Substitutions in a minibinder against a small CPxCG-related zinc finger protein

The surface that the binder covered on this bacterial small CPxCG-related zinc finger protein was mostly helical, with aliphatic side chains bordered by charged ones and a loop along one edge. The 87-residue minibinder lay across it with its third and fourth helices and the loop joining them. All structures and binding effects described here were computed and would need to be confirmed by experiment.

Target sequence: MKSQECPRCSNTTRLAKRTFSDQALAALVVWKDLSEKLIDEPICEDCYEELRDVLIERIEDVKAVEPRQFNRAS

Starting binder: SLDELKAFFDELIAIVDKEGDFDKADKLHAEKIKEFPDEVRKMRLENVETIKGLTAGMSKDDKKDMWKVFFKKLYRKLKEWVKANGH

Predicted complex (target, then binder):
């Protein structure tokens, strides 16, 4: 896979599609750490690591986020 | 002691990273946490239930990453609790 511009951070690097559960996506969207438009888009490793770290750092807040289902093409 | 706590969490992280046996790591952590007050144990139980839900459907490699970061956070929080309560 060639380097591409990451849609979340704009860095030109290798991107990969990452899988998050619907509850993880709901939390990240509510917290505004991930745009809803990007839930099914490849992102760079640094963005993935940031989102993972935020989910763990705010793990106590996850249950307060209303459950949601996301329509994902793949 | 803090040294023993670090060694224990390093072992947990190694189980997750090298073996990918999340149930084994969870059981060992649950047994160790029995040495701590109810407040600490309740926090651990709530967080484990949540991490299992967050990682549902992830690849094995992504689960390893999530669980490793999770145990690192638990170590940090428990270390802070020990320092605040253990002089």
């Amino acid at each position: 896979m060639k380097s591409q511009e990451c849609p979340r951070c704009s860095n030109t690097t290798r991107l990969a599609k990452r899988t998050f559960s619907d509850q993880a996506l709901a939390a990240l969207v509510v917290w505004k750490d991930l745009s809803e438009k990007l839930i099914d888009e490849p992102i760079c490793e640094d963005c993935y690591e940031e989102l993972r770290d935020v989910l763990i750092e705010r793990i106590e807040d996850v249950k307060a986020v209303e459950p949601r289902q996301f329509n994902r093409a793949s | 002691s803090l040294d023993e706590l670090k060694a224990f969490f390093d072992e947990l992280i190694a189980i997750v990273d090298k073996e990918g046996d999340f149930d084994k790591a969870d059981k060992l952590h649950a047994e160790k946490i029995k040495e701590f007050p109810d407040e600490v144990r309740k926090m651990r139980l709530e967080n484990v239930e949540t991490i299992k839900g967050l990682t549902a459907g992830m690849s094995k490699d992504d689960k390893k990453d999530m669980w490793k970061v999770f145990f690192k956070k638990l170590y940090r929080k428990l270390k802070e609790w020990v320092k605040a309560n253990g002089h």

Each step was made on the best design so far, the parent, and compared with it.

With alanine 56 changed to arginine, predicted binding came out stronger than for the starting design, and this variant became the parent. Both residues, in the binder's connecting loop, only grazed target Ser21, and binder Gly53 lost its backbone hydrogen bond to that serine. The contacts did not explain the gain.

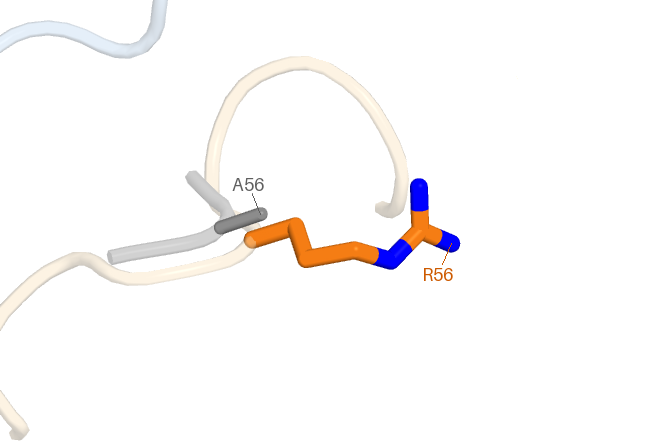
Alanine 56 to arginine, with no target residue near enough to draw; close-ups show the old side chain in gray, the new in orange and target residues in blue. Each close-up shows one of several predicted models, with close polar atoms joined by dashes; only those that persist from model to model count as bonds in the text.

When glycine 53 to isoleucine was introduced, the modelled complex was essentially no tighter or weaker, so the parent stayed. Where glycine in helix 3 had brushed target Ser21, isoleucine made a backbone hydrogen bond to it and rested against target Gln23. Binder Leu54 gave up Gln23, however, so the contact may simply have changed hands.

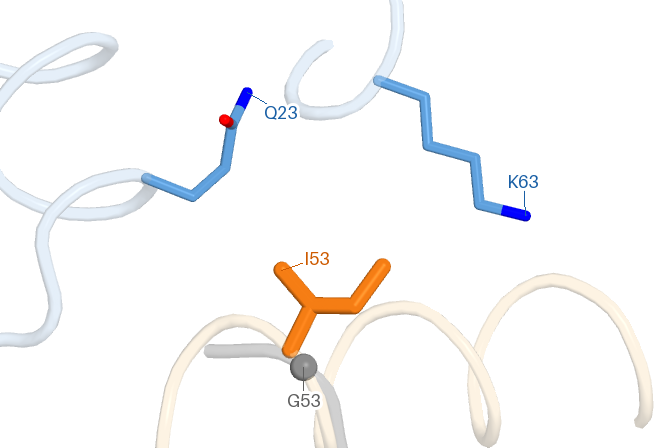
Glycine 53 to isoleucine, with target Gln23 and Lys63.

Following aspartate 65 to threonine, the complex was predicted to be far less stable. The aspartate, in helix 4, had lain at the fringe of target Tyr48 and Arg52. Threonine packed against Arg52, but binder Val69 lost that contact and binder Arg76 lost its salt bridge to target Glu57. Removing a negative charge beside the arginine may also have contributed.

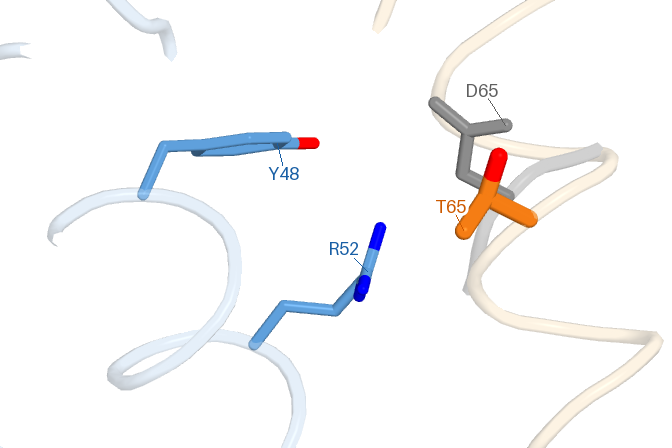
Aspartate 65 to threonine, with target Tyr48 and Arg52.

Relative to the parent, aspartate 65 to glutamate seemed to disfavor complex formation in the prediction. The longer acid reached target Arg52 to form a salt bridge, while binder Asn47 lost its hydrogen bond to target Glu60. Charge alone was apparently insufficient here, and aspartate's shorter reach probably mattered too.

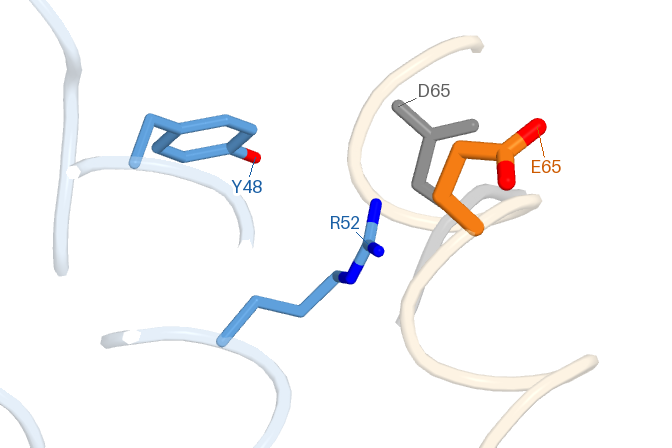
Aspartate 65 to glutamate, with target Tyr48 and Arg52.

Computed binding with isoleucine 51 changed to alanine worsened. The isoleucine had packed from helix 3 onto target Ile59, which a methyl group could hardly reach. Binder Leu54 picked up contact with Ile59, but presumably could not make up for the missing hydrophobic bulk.

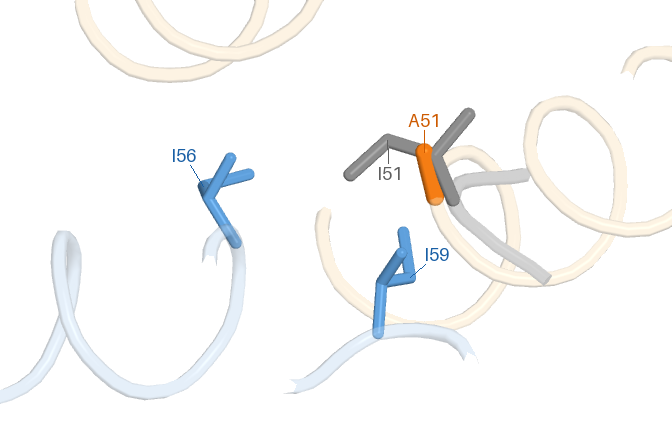
Isoleucine 51 to alanine, with target Ile56 and Ile59.

Once phenylalanine 70 was changed to tryptophan, the binder was predicted to hold the target more loosely. Either ring, projecting from helix 4, lay against target Ile56 and Ile59, so the indole found no new partner. Binder Asn47 lost its hydrogen bond to target Glu60, perhaps because the larger ring disturbed the neighboring fit.

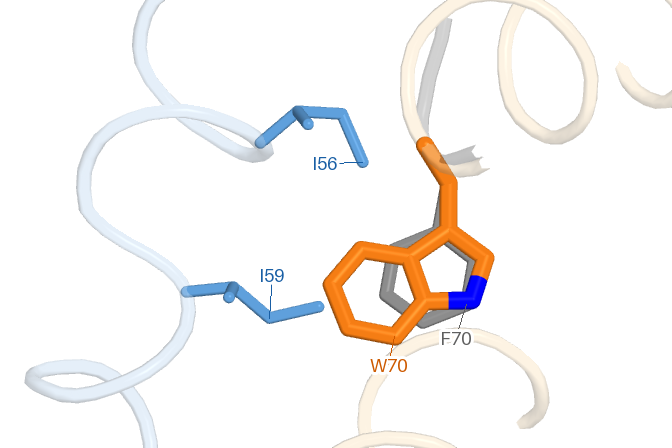
Phenylalanine 70 to tryptophan, with target Ile56 and Ile59.

With arginine 44 changed to asparagine, modelled binding came out stronger, and the substitution joined Arg56 in the parent. Neither residue at this helix 3 position made lasting contact with the target, and the other contacts were unchanged, so the interface offered no explanation.

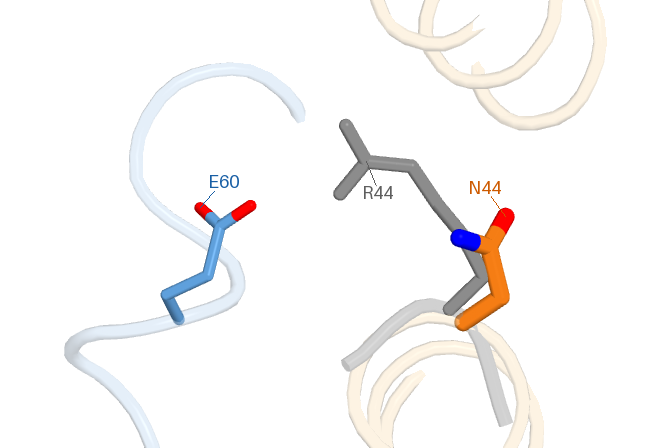
Arginine 44 to asparagine, with target Glu60.

When isoleucine 51 to glutamine and valine 69 to serine were introduced together, the predicted complex was weaker. Binder Ile51 had covered target Ile59, and Val69 in helix 4 had covered target Arg52 and Ile56; their polar replacements only skimmed those residues. Binder Asp62 also lost its salt bridge to target Arg18. Poorer nonpolar packing was the likely cost, though neither substitution was tested alone.

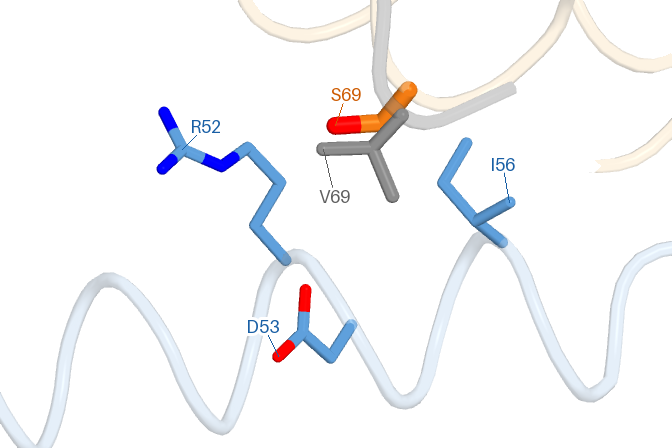
Valine 69 to serine, with target Arg52, Asp53 and Ile56.

Compared with the parent, valine 69 to tryptophan seemed to leave modelled complex formation about the same, and it was not kept. The indole retained valine's contact with target Arg52 but not with Ile56, while binder Met66 gained target Leu55. The position apparently had room for bulk without profiting from it.

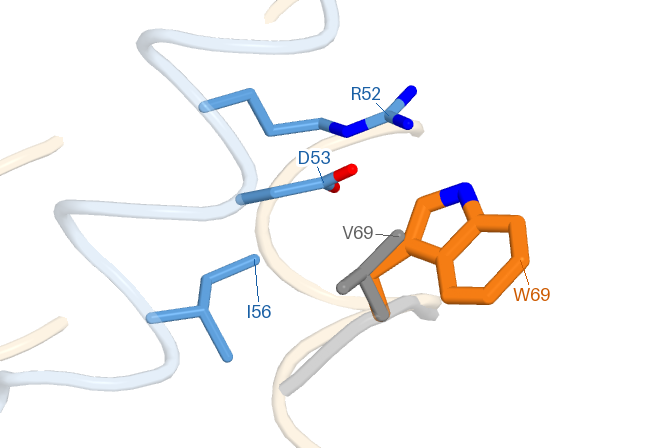
Valine 69 to tryptophan, with target Arg52, Asp53 and Ile56.

Predicted binding with leucine 54 changed to arginine and arginine 76 to lysine worsened greatly. In the parent, Leu54 of helix 3 had nestled among target Gln23, Ala24, Ile59 and Val62, its backbone bonded to Ser21, and Arg76 of helix 4 had paired with target Glu57. The variant could not be placed reliably, leaving its contacts unknown. A charge in leucine's largely nonpolar site was a plausible cause, but the two effects could not be separated.

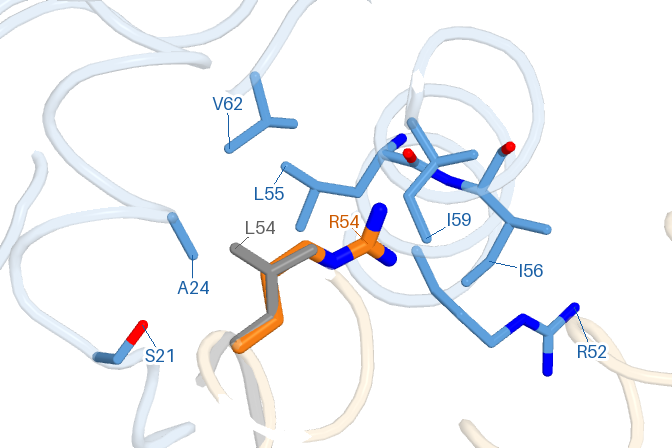
Leucine 54 to arginine, overlaid on the parent's pose, with target Ser21, Ala24, Leu55, Ile59 and Val62 among the residues drawn.

Once methionine 58 was changed to tryptophan, the binder was expected to bind far more loosely. Methionine in the connecting loop had leaned on target Phe20; tryptophan kept that contact, packed against target Thr19 and hydrogen-bonded to its backbone. Along helix 4, though, Val69, Phe70 and Lys73 lost interactions with target Arg52, Ile59 and Ile56, respectively. Accommodating the indole may have unsettled that helix.

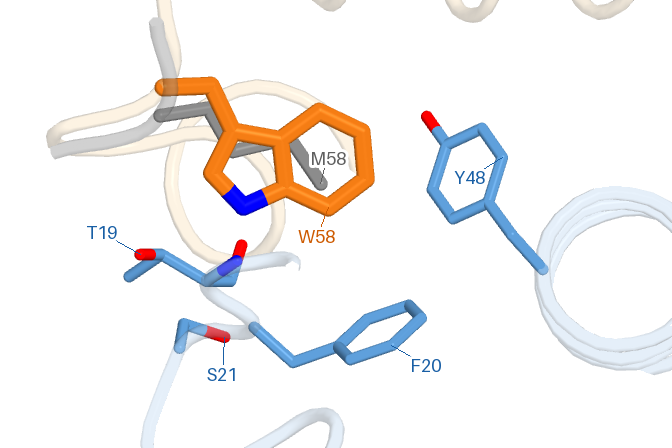
Methionine 58 to tryptophan, with target Thr19, Phe20, Ser21 and Tyr48.

With methionine 43 changed to arginine and asparagine 47 to valine, both in helix 3, computed binding came out about equal, and the parent stood. Arginine formed a salt bridge with target Glu60, which methionine had scarcely reached. Valine kept asparagine's packing against target Ile59 and Glu60, without the hydrogen bond. Binder Lys73 and Arg76 lost their salt bridges, possibly cancelling any gain.

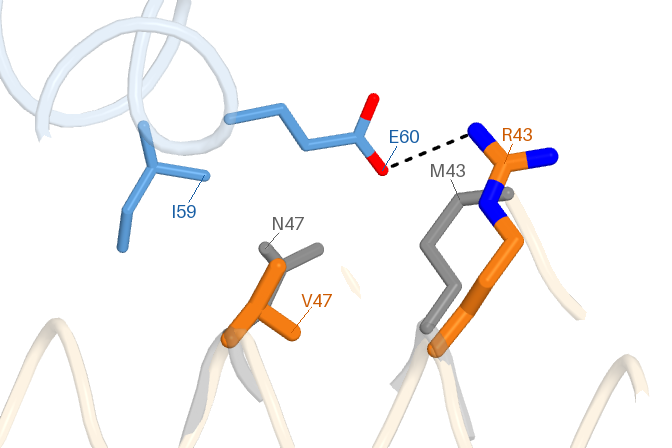
Methionine 43 to arginine and asparagine 47 to valine, with target Ile59 and Glu60.

When threonine 50 to phenylalanine was introduced, the modelled complex was much weaker. Threonine in helix 3 had fitted against target Ile59 and Val62. The ring kept Ile59 but left Val62 for Glu60 and Lys63, suggesting that it was too large for the original niche and lay over charged surface instead.

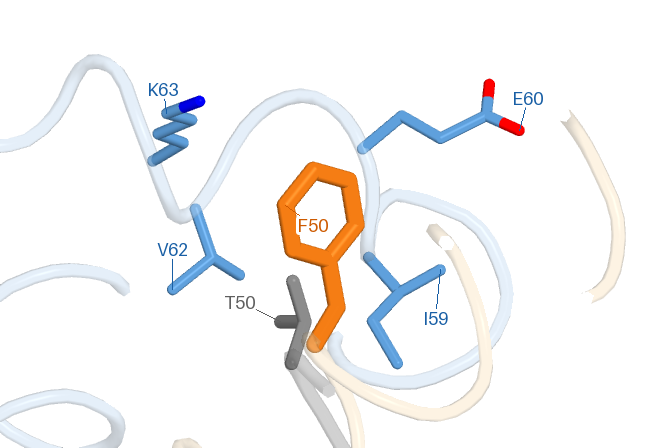
Threonine 50 to phenylalanine, with target Ile59, Glu60, Val62 and Lys63.

Following phenylalanine 36 to tyrosine together with glycine 53 to isoleucine, the complex was predicted to be more stable, and both were carried forward. Position 36, in a binder loop, had no persistent target contact with either ring. Ile53 again replaced glycine's glancing contact with a backbone hydrogen bond to target Ser21 and packing against Gln23. Isoleucine alone had been neutral in an earlier parent, so the gain might have reflected the tyrosine, the combination or the changed background.

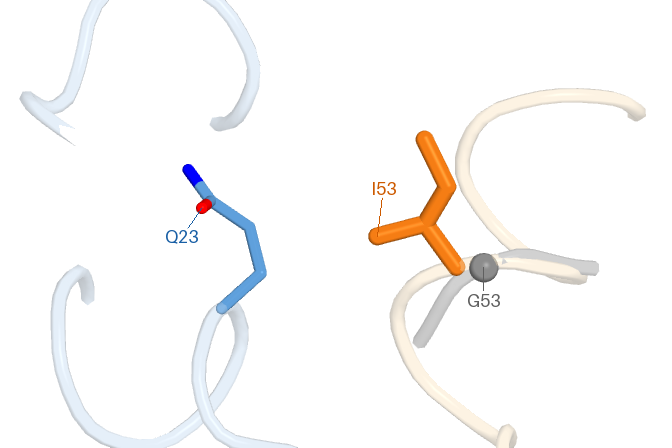
Glycine 53 to isoleucine, with target Gln23.

Relative to this new parent, leucine 54 to methionine with phenylalanine 70 to tyrosine was predicted to disfavor complex formation. Methionine kept all of leucine's partners, and tyrosine touched target Ile56 as well as Ile59. Binder Asp65, however, lost the salt bridge and packing it had by then made with target Arg52. That loss may have mattered, since contacts at the substituted positions did not explain the decline.

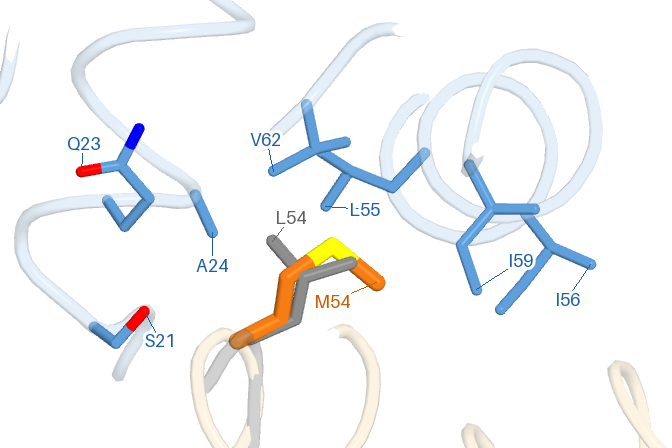
Leucine 54 to methionine, with surrounding target residues including Ser21, Ala24, Leu55, Ile59 and Val62.

Modelled binding with methionine 66 changed to tyrosine held roughly level, leaving the parent in place. The ring in helix 4 kept methionine's contacts with target Arg52 and Ile56 and added Tyr48. In what looked like an even trade, binder Met58 lost target Phe20 and binder Asp62 lost its salt bridge to target Arg18.

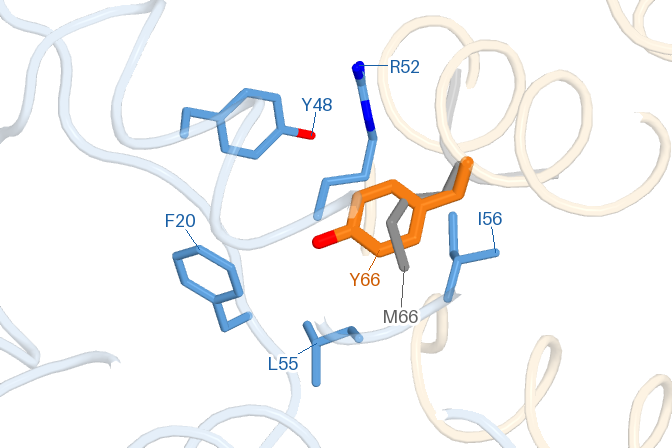
Methionine 66 to tyrosine, with target Phe20, Tyr48, Arg52, Leu55 and Ile56.

Once aspartate 62 and lysine 73, both in helix 4, were each changed to tyrosine, the binder was predicted to bind more tightly, and both were kept. Tyr62 exchanged the salt bridge to target Arg18 for packing against it, retained Tyr48 and hydrogen-bonded to the backbone of Lys17. Tyr73 gave up lysine's bonds to the target's Ile56 and Glu57 backbone and its salt bridge to Glu60, instead lying across Ile56, Glu57 and Ile59 with a hydrogen bond to Glu60. Tyrosine probably suited these mixed edges by covering surface while offering a polar tip, though neither substitution could be credited alone.

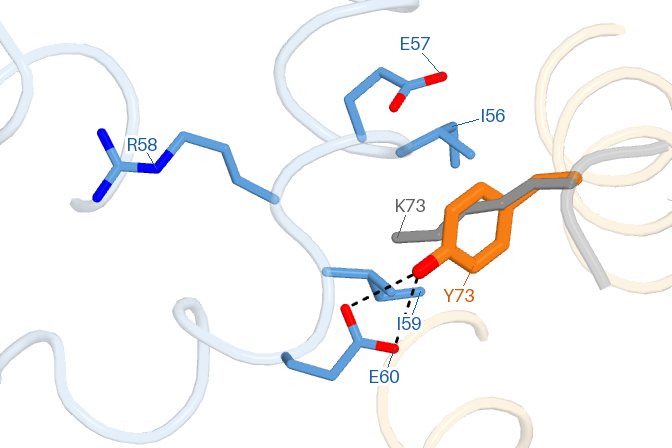
Lysine 73 to tyrosine, with target Ile56, Glu57, Arg58, Ile59 and Glu60.

That variant was the best overall, with predicted binding far better than the start's and a confidently modelled interface. It carried Tyr36, Asn44, Ile53, Arg56, Tyr62 and Tyr73.

Final binder: SLDELKAFFDELIAIVDKEGDFDKADKLHAEKIKEYPDEVRKMNLENVETIKILTRGMSKDYKKDMWKVFFKYLYRKLKEWVKANGH

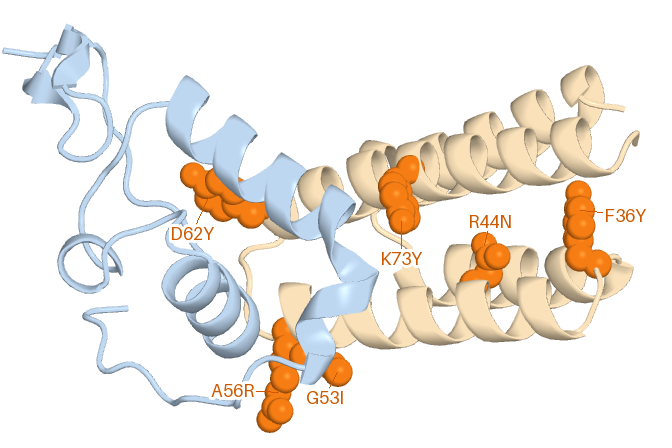
The whole final complex, with the target in pale blue, the binder in pale orange and side chains that differ from the start as orange spheres.

Taken together, the predictions favored a closely fitted, largely nonpolar center over target Ile56, Ile59 and Val62. On the binder this meant compact Thr50, aliphatic Ile51 and Leu54, and Phe70, with backbone hydrogen bonds to target Ser21 and a flexible Met58 against the target's loop. At the rim they favored the short acid Asp65 near target Arg52 and, as a pair, tyrosines at binder positions 62 and 73, while Arg76 stayed opposite target Glu57. Binder positions 66 and 69 tolerated aromatic rings without benefit. The changes to avoid were larger rings at 50, 58 and 70, alanine at 51, threonine or glutamate at 65 and, on the evidence of paired substitutions only, polar residues at 51 and 69 or replacement of Leu54.